# Editing a minibinder against a Rhizobium TNase-like protein

The target was a TNase-like domain-containing protein from Rhizobium. Its binding site combined a partly hydrophobic patch of strands with neighbouring loops and a helix bearing charged side chains.

Target sequence: MEVVSRSVNATFCENKACEPVSVRIRTGDTFIMYRWGDHREPVRIANIDAPHTHANCIGERVNAQRAVDRLARYLNRATFTMARLHTDQAGTIAFVSINNRDLGDILSRDRVVRPWEPRHHSWCSGR

Starting binder, 73 residues: VKYSDKKIFKIFLNNLGKLALRVEDPKEQEELLELIKEAKNGYGNPSKELLKKMKEALKKGGDEDIEKLLKEN

Modelled complex:
């Protein structure tokens, strides 16, 4: 099984300015937003750890597809904001808000991702 | 309820992220985000000093749901 990525359209707001973005979902905790002027910004959601899409075990890849689909559902046609923990040339690590709610918290309560910890927890031994 | 330092640290960290998302003042948000960075670097074995800093930042946020937890811990 190979995990299928998703692309959605959303509105990104920062500093009281909003812009339409297209978003490519890479994992349940990582997406790339395509901003004004073809500016590409990879984003990692700071407070979650999603199953890996290229994991060696099929159980983790199945869960990775669920997480990708769920993140896509929440971001599609949504207006979102970020609190940027870190931004550099490789991308952004941020907390993400939709409808005044923490998206990472929502995804964790859906049980498609786990709360972030320094070490990735394998989904194949515990799920 | 009184939680261990490790468990209360995780609860504090999660709520600091939520607070950072809703704070309107950019300087206050920056201070919260820097504290979150410090906390993530200390993950696993949080010092009492770090927990105190996190607790004080959460008190300033005024969240009713967390205030009971802060009184007990």
């Amino acid at each position: 099984m190979e995990v299928v990525s998703r692309s959605v359209n959303a509105t990104f707001c920062e500093n009281k300015a909003c812009e339409p973005v297209s978003v490519r979902i890479r994992t349940g905790d990582t997406f790339i937003m395509y901003r004004w002027g073809d500016h590409r910004e990879p984003v990692r959601i700071a407070n979650i750890d999603a199953p890996h899409t290229h994991a060696n075990c099929i159980g983790e890849r199945v869960n990775a597809q669920r997480a990708v689909d769920r993140l896509a559902r929440y971001l599609n046609r949504a207006t979102f904001t970020m609190a940027r923990l870190h931004t550099d040339q490789a991308g952004t690590i941020a907390f993400v808000s939709i409808n005044n709610r923490d998206l990472g918290d929502i995804l964790s309560r859906d049980r498609v991702v786990r709360p972030w910890e320094p070490r990735h927890h394998s989904w194949c031994s515990g799920r | 309820v009184k939680y261990s330092d490790k468990k209360i640290f995780k609860i504090f960290l999660n709520n600091l992220g939520k607070l950072a998302l809703r704070v309107e003042d950019p300087k206050e948000q920056e201070e919260l985000l820097e504290l979150i960075k410090e906390a993530k670097n200390g993950y696993g074995n949080p010092s009492k000093e770090l927990l105190k800093k996190m607790k004080e930042a959460l008190k300033k946020g005024g969240d009713e749901d967390i205030e009971k937890l802060l009184k007990e811990n």

The binder's first helix set L21 against the target's strands, while its K10 and K18 formed salt bridges with target E117 and D105, respectively. Its second helix covered target L85 and F95, and the following loop reached target W116 to P118.

Nothing was measured at the bench; all structures and binding outcomes here are computed predictions. Each mutant was built on and compared with the best design so far, called the template.

## Q to K at position 29

Binder Q29, in the second helix, only grazed target A83. With lysine there, the mutant ranked about the same, and the template stayed. The lysine found no lasting partner, so the swap probably mattered little to the interface.

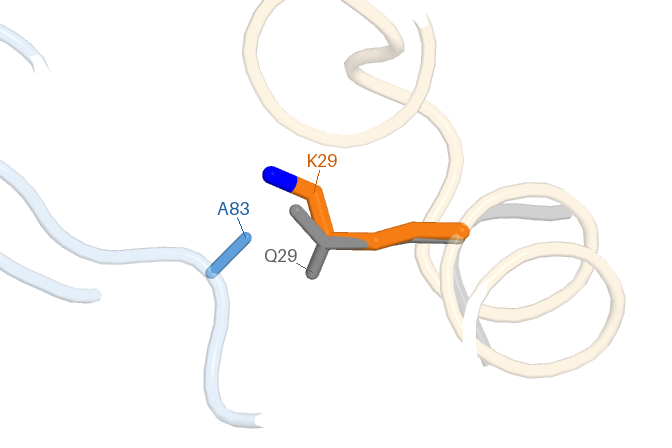
Q to K at position 29 near target A83, with the old side chain gray, the new one orange and the target blue. Each close-up shows one of several predicted models, with close polar atoms joined by dashes; the text follows the consensus of the predictions, so the two can differ.

## K to S at position 10, K to R at position 40

Binder K10 paired with target E117, while K40 hydrogen-bonded to the backbone of target A46 and lay against L85 and W116. This mutant ranked worse and was dropped. Arginine preserved the contacts at position 40, but serine held none. The lost salt bridge was a plausible cause, though the pair could not establish that.

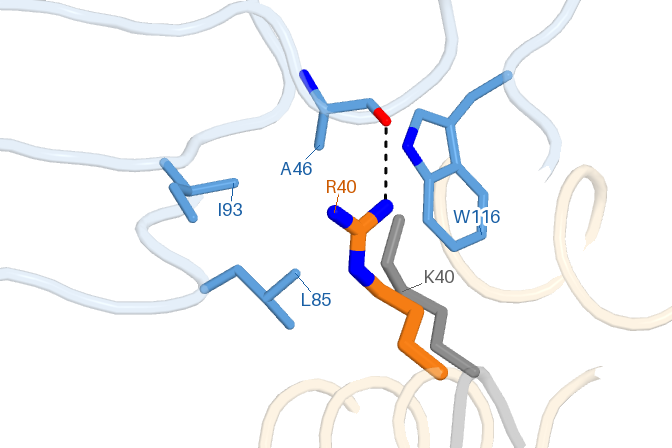
K to R at position 40 among target A46, L85, I93 and W116.

## K to E at position 6, N to R at position 14

In the first helix, binder K6 had no stable contact and N14 brushed target N47 and D105. The pair ranked better and became the template. The contacts did not explain why: E6 remained unengaged, and R14 sat near the like charge of target R109.

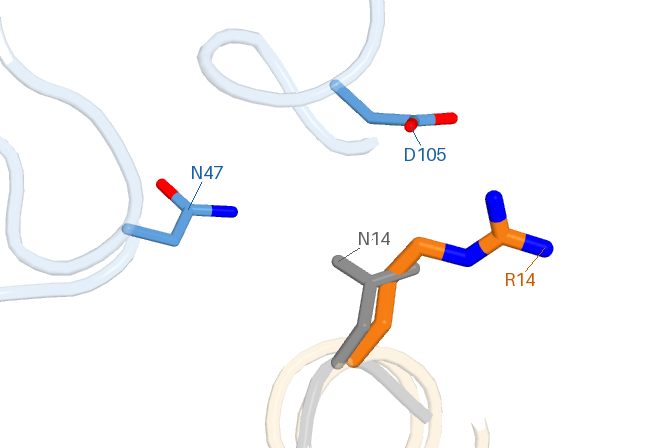
N to R at position 14 beside target N47 and D105.

## K to R at position 40

In this template, binder K40 bonded to the target's A46 backbone and rested on W116. Arginine alone ranked better and was carried forward. It kept both contacts and also packed against target L85, perhaps because its longer side chain and flat guanidinium group filled the space more fully. That cast suspicion on the earlier serine at position 10, although the background had since changed.

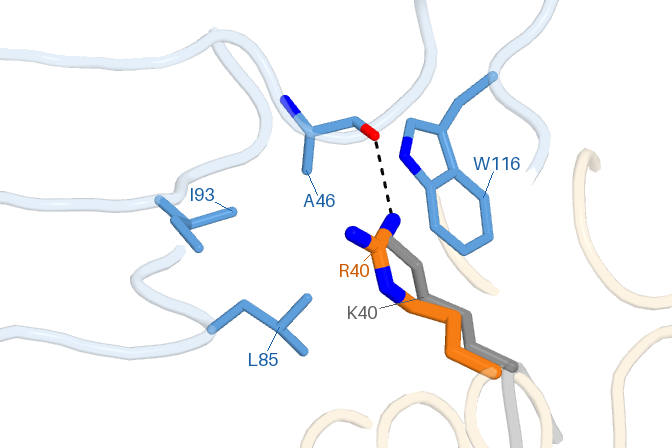
K to R at position 40, with target A46, L85, I93 and W116.

## V to K at position 1, G to D at position 44

Neither of these binder loop residues had a steady hold on the target. Together the edits ranked better, and both entered the template. K1 stayed free, whereas D44 formed a salt bridge with target R119. Reaching that arginine was the likeliest benefit, but neither edit was tested separately.

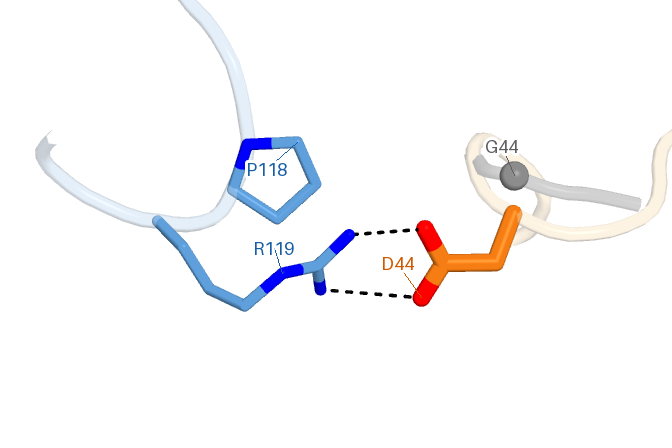
G to D at position 44 near target P118 and R119.

## Y to F at position 43, D to W at position 44

Binder Y43 lay across target W116, E117 and P118, next to the bridge from D44 to target R119. The mutant ranked far worse. F43 retained only P118, and W44 leaned on R119 without pairing charges. Reduced packing, the missing bridge or tryptophan's bulk could each have contributed.

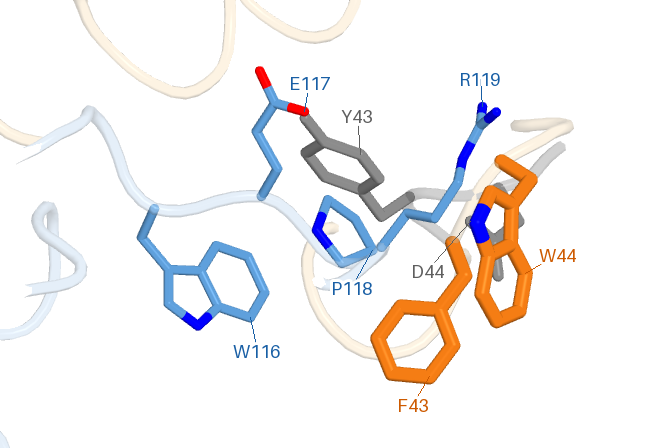
Y to F at position 43 and D to W at position 44, against target W116 through R119.

## R to W at position 40

Binder R40 hydrogen-bonded to the target's A46 backbone and packed against L85 and W116. Tryptophan ranked far worse, and the binder could no longer be placed reliably. A rigid indole presumably could not reproduce the reach of a flexible chain with a hydrogen-bonding tip.

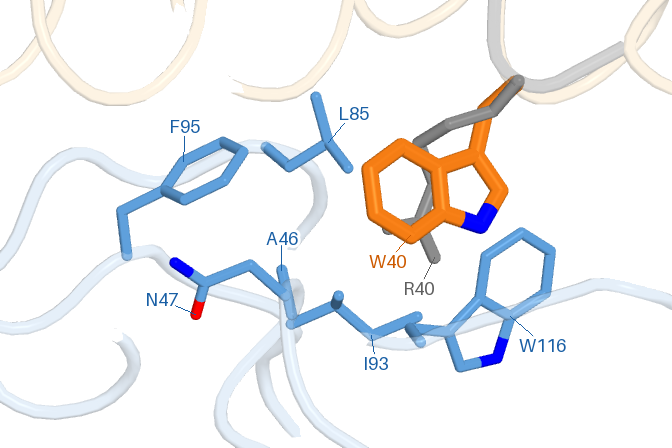
R to W at position 40, with target A46, N47, L85, I93, F95 and W116.

## R to I at position 40, D to Y at position 44

These edits replaced the binder's partners for the target's A46 backbone and for R119. The result ranked far worse. I40 touched only target W116, Y44 packed against target R119, and binder Y43 lost its contact with W116. Isoleucine's short, branched side chain cannot donate a hydrogen bond, which may have been part of the cost.

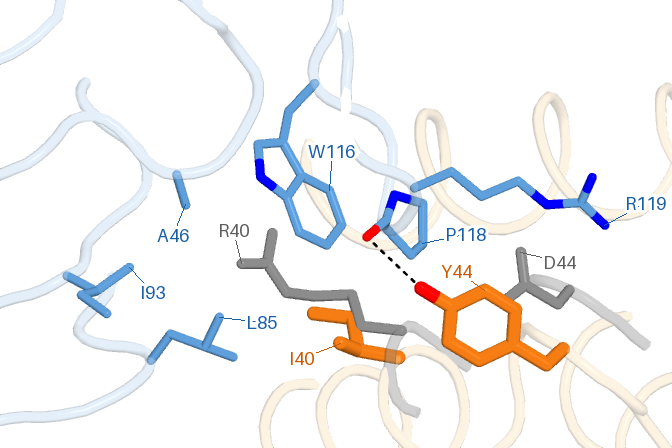
R to I at position 40 and D to Y at position 44, with target residues including A46, W116 and R119.

## I to A at position 36, Y to P at position 43

Binder I36 covered target L85 and F95, and Y43 covered the target's W116 loop. Changing both ranked far worse. A36 scarcely reached L85, P43 disengaged, and the binder shifted. Its F9, L13 and R14 met target P118, W116 and P115, respectively, while K18 lost target D102 and D105 and L21 lost target F95. Removing two packing groups probably unseated the original arrangement.

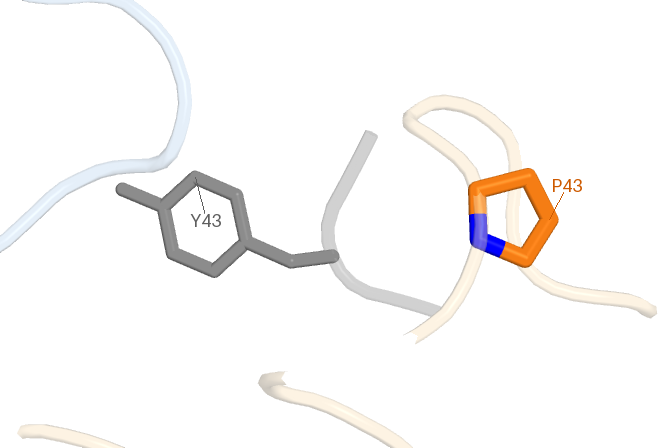
Y to P at position 43, with the old binder overlaid on the new pose and no target residue near enough to draw.

## K to H at position 10, Y to Q at position 43

By now binder K10 only skimmed target E117, while Y43 still spanned target W116 to P118. This mutant ranked far worse. H10 packed against E117, and binder F9 and L13 picked up P118 and W116, but Q43 made no lasting contact. The new packing apparently could not replace the tyrosine, though histidine may have carried its own cost.

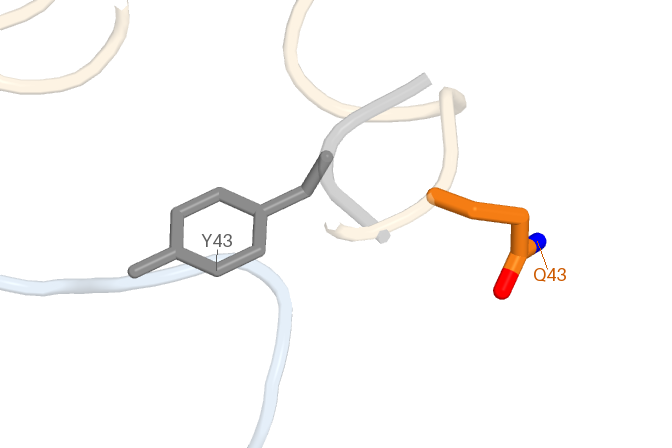
Y to Q at position 43, with the old binder superposed on the new pose and no target residue within drawing range.

## K to R at position 18, Q to R at position 29

Binder K18 lay against target D102 and D105, forming a salt bridge to the latter near target R109; binder Q29 grazed target A83. The two arginines ranked far worse. R18 kept the bridge but lost the packing, and R29 merely brushed target M82 and A83. Lysine's fit may have mattered beyond its charge, but the edits were not separated.

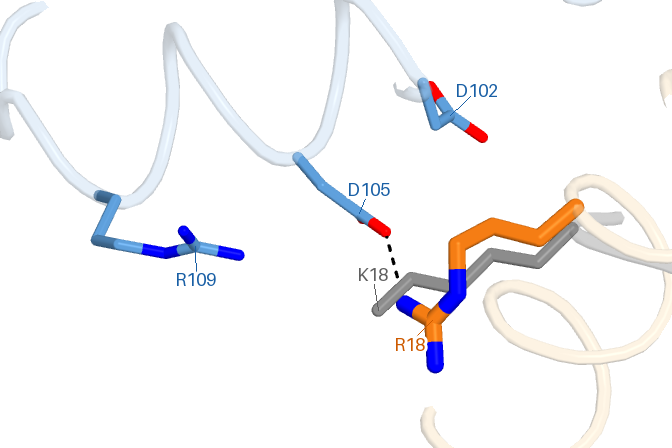
K to R at position 18 beside target D102, D105 and R109.

## R to M at position 14, A to E at position 20

Both binder residues made only glancing contacts, R14 with target D105 and A20 with target A83. The mutant ranked far worse and yielded no trustworthy placement. A carboxylate may have been unwelcome beside the hydrophobic strands, but there were no dependable contacts to show it.

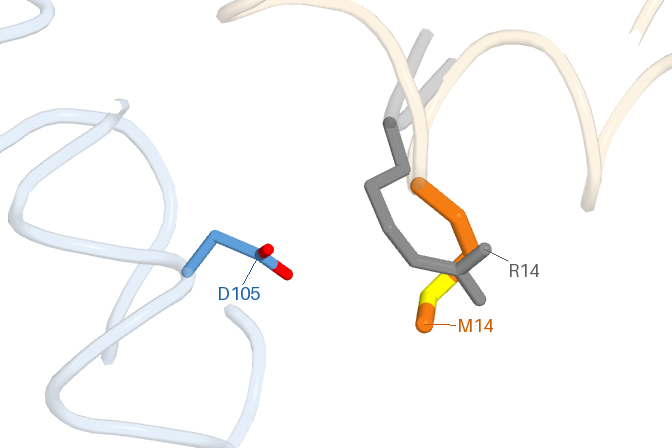
R to M at position 14 near target D105, overlaid on the template's pose.

## I to M at position 36, D to Y at position 44

Binder I36 sat on target L85 and F95, and D44 paired with target R119. This combination ranked far worse, with the binding geometry left uncertain. Flexible methionine might have packed less well than branched isoleucine, although this mutant alone could not assign the loss.

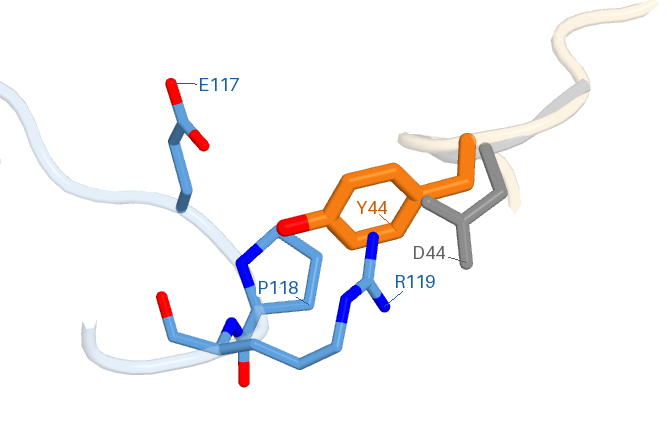
D to Y at position 44 in the template's pose, with target E117, P118 and R119.

## Y to M at position 43

The binder's tyrosine, resting on target W116, E117 and P118, was here changed alone. Methionine ranked far worse. It still reached W116 and P118 but lost E117. Hydrophobicity thus seemed insufficient, and the broad ring, its hydroxyl or both probably supplied the fit to this loop.

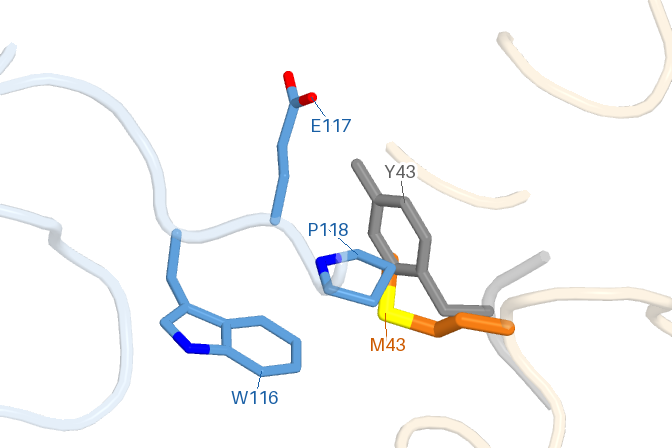
Y to M at position 43 against target W116, E117 and P118.

## D to Y at position 44

Binder D44 supplied the salt bridge to target R119. Tyrosine left the ranking essentially unchanged, so aspartate stayed. Y44 packed against target P118 and R119, suggesting that packing could substitute for charge pairing. The two earlier losses involving Y44 therefore pointed to its companions, isoleucine at position 40 and methionine at position 36, alone or in combination with it.

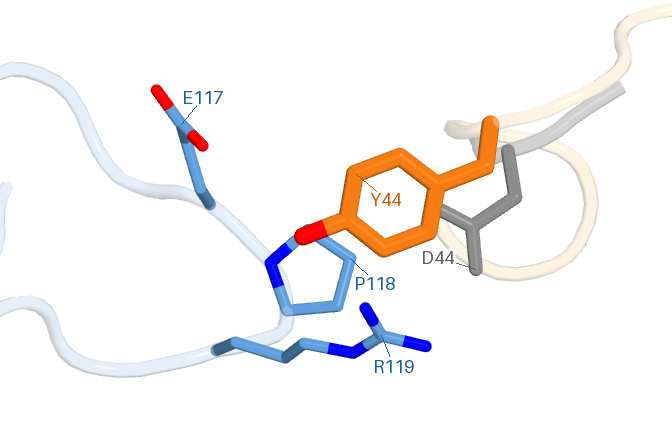
D to Y at position 44 beside target E117, P118 and R119.

## L to F at position 21, R to K at position 40

Binder L21 nestled against target F95, V96, S97 and D102, while R40 held target A46, L85 and W116. The mutant ranked far worse, and no reliable complex emerged. Lysine undid an earlier gain, but it had supported a defined pose before, so crowding by phenylalanine was a plausible further cost.

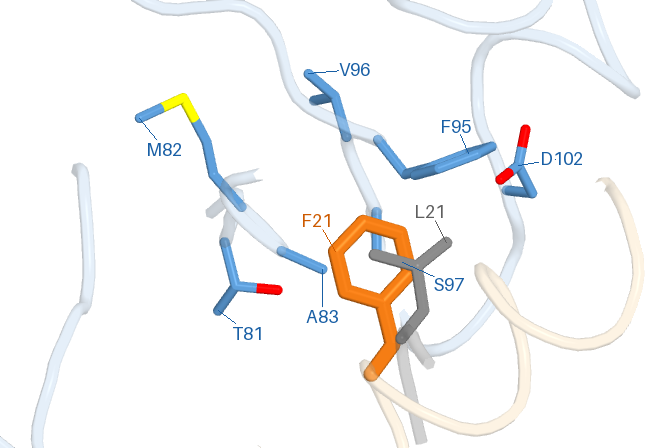
L to F at position 21 in the template's pose, with target residues including A83, F95, V96, S97 and D102.

## N to D at position 45

Binder N45 was a loop residue without a regular target partner. The mutant ranked roughly level with the template and was not kept. Aspartate made no stable contact either, which probably explained the indifference.

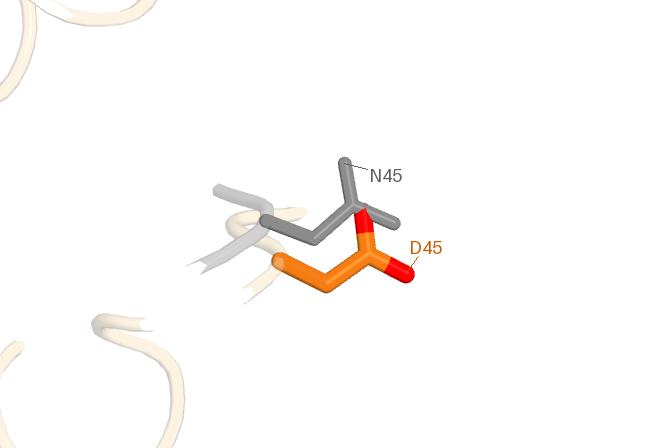
N to D at position 45, with no target residue close enough to show.

## A to N at position 20, K to R at position 37

Binder A20 lightly touched target A83, and K37 both packed against target L85 and bonded to its backbone. The pair ranked far worse. R37 preserved those contacts, and N20 grazed target A83 and F95. Elsewhere, binder L13 gained target P118, and R14 gained target P115 and a salt bridge to E117, while binder K18 lost target D102 and D105. The larger residue at position 20 may have disturbed the first helix, though it was never tested alone.

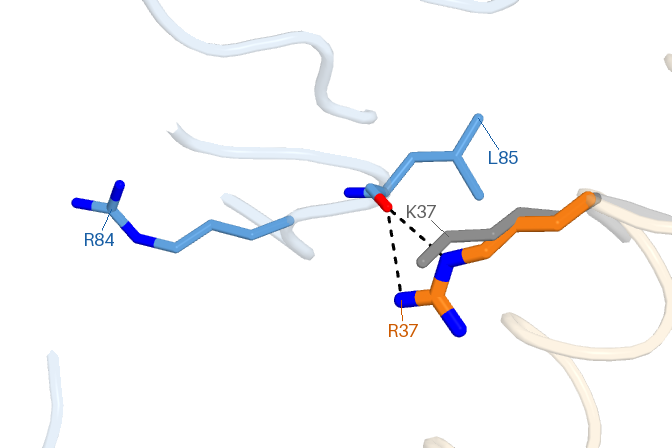
K to R at position 37 beside target R84 and L85.

## The final design

The best design carried five edits: V to K at position 1, K to E at position 6, N to R at position 14, K to R at position 40 and G to D at position 44. It ranked far better than the start, and its interface was predicted with confidence.

Final sequence: KKYSDEKIFKIFLRNLGKLALRVEDPKEQEELLELIKEARNGYDNPSKELLKKMKEALKKGGDEDIEKLLKEN

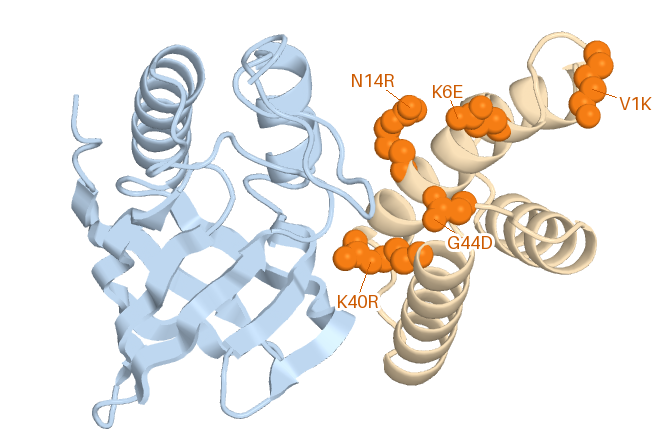
The final complex, with the target pale blue, the binder pale orange and the side chains that differ from the start as orange spheres.

## What this target wants from a binder

The predictions favored an aliphatic centre, with binder L21, L33 and I36 covering the target's strands around L85 and F95. Long, basic side chains flanked it: binder K18 paired with target D105, while K37 and R40 bonded to the target backbone at L85 and A46. Arginine at position 40 was the only gain isolated to one edit. At the target's W116 loop, the predictions favored tyrosine at binder position 43 and accepted either aspartate or tyrosine at position 44 against target R119.

The clearest things to avoid were tryptophan at position 40 and methionine at position 43, and every other mutant lacking Y43 also ranked far worse. Paired edits argued, less directly, against isoleucine at position 40, enlarging binder A20 or L21, and replacing K18 or I36. New contacts elsewhere did not rescue predicted binding when these central ones were lost.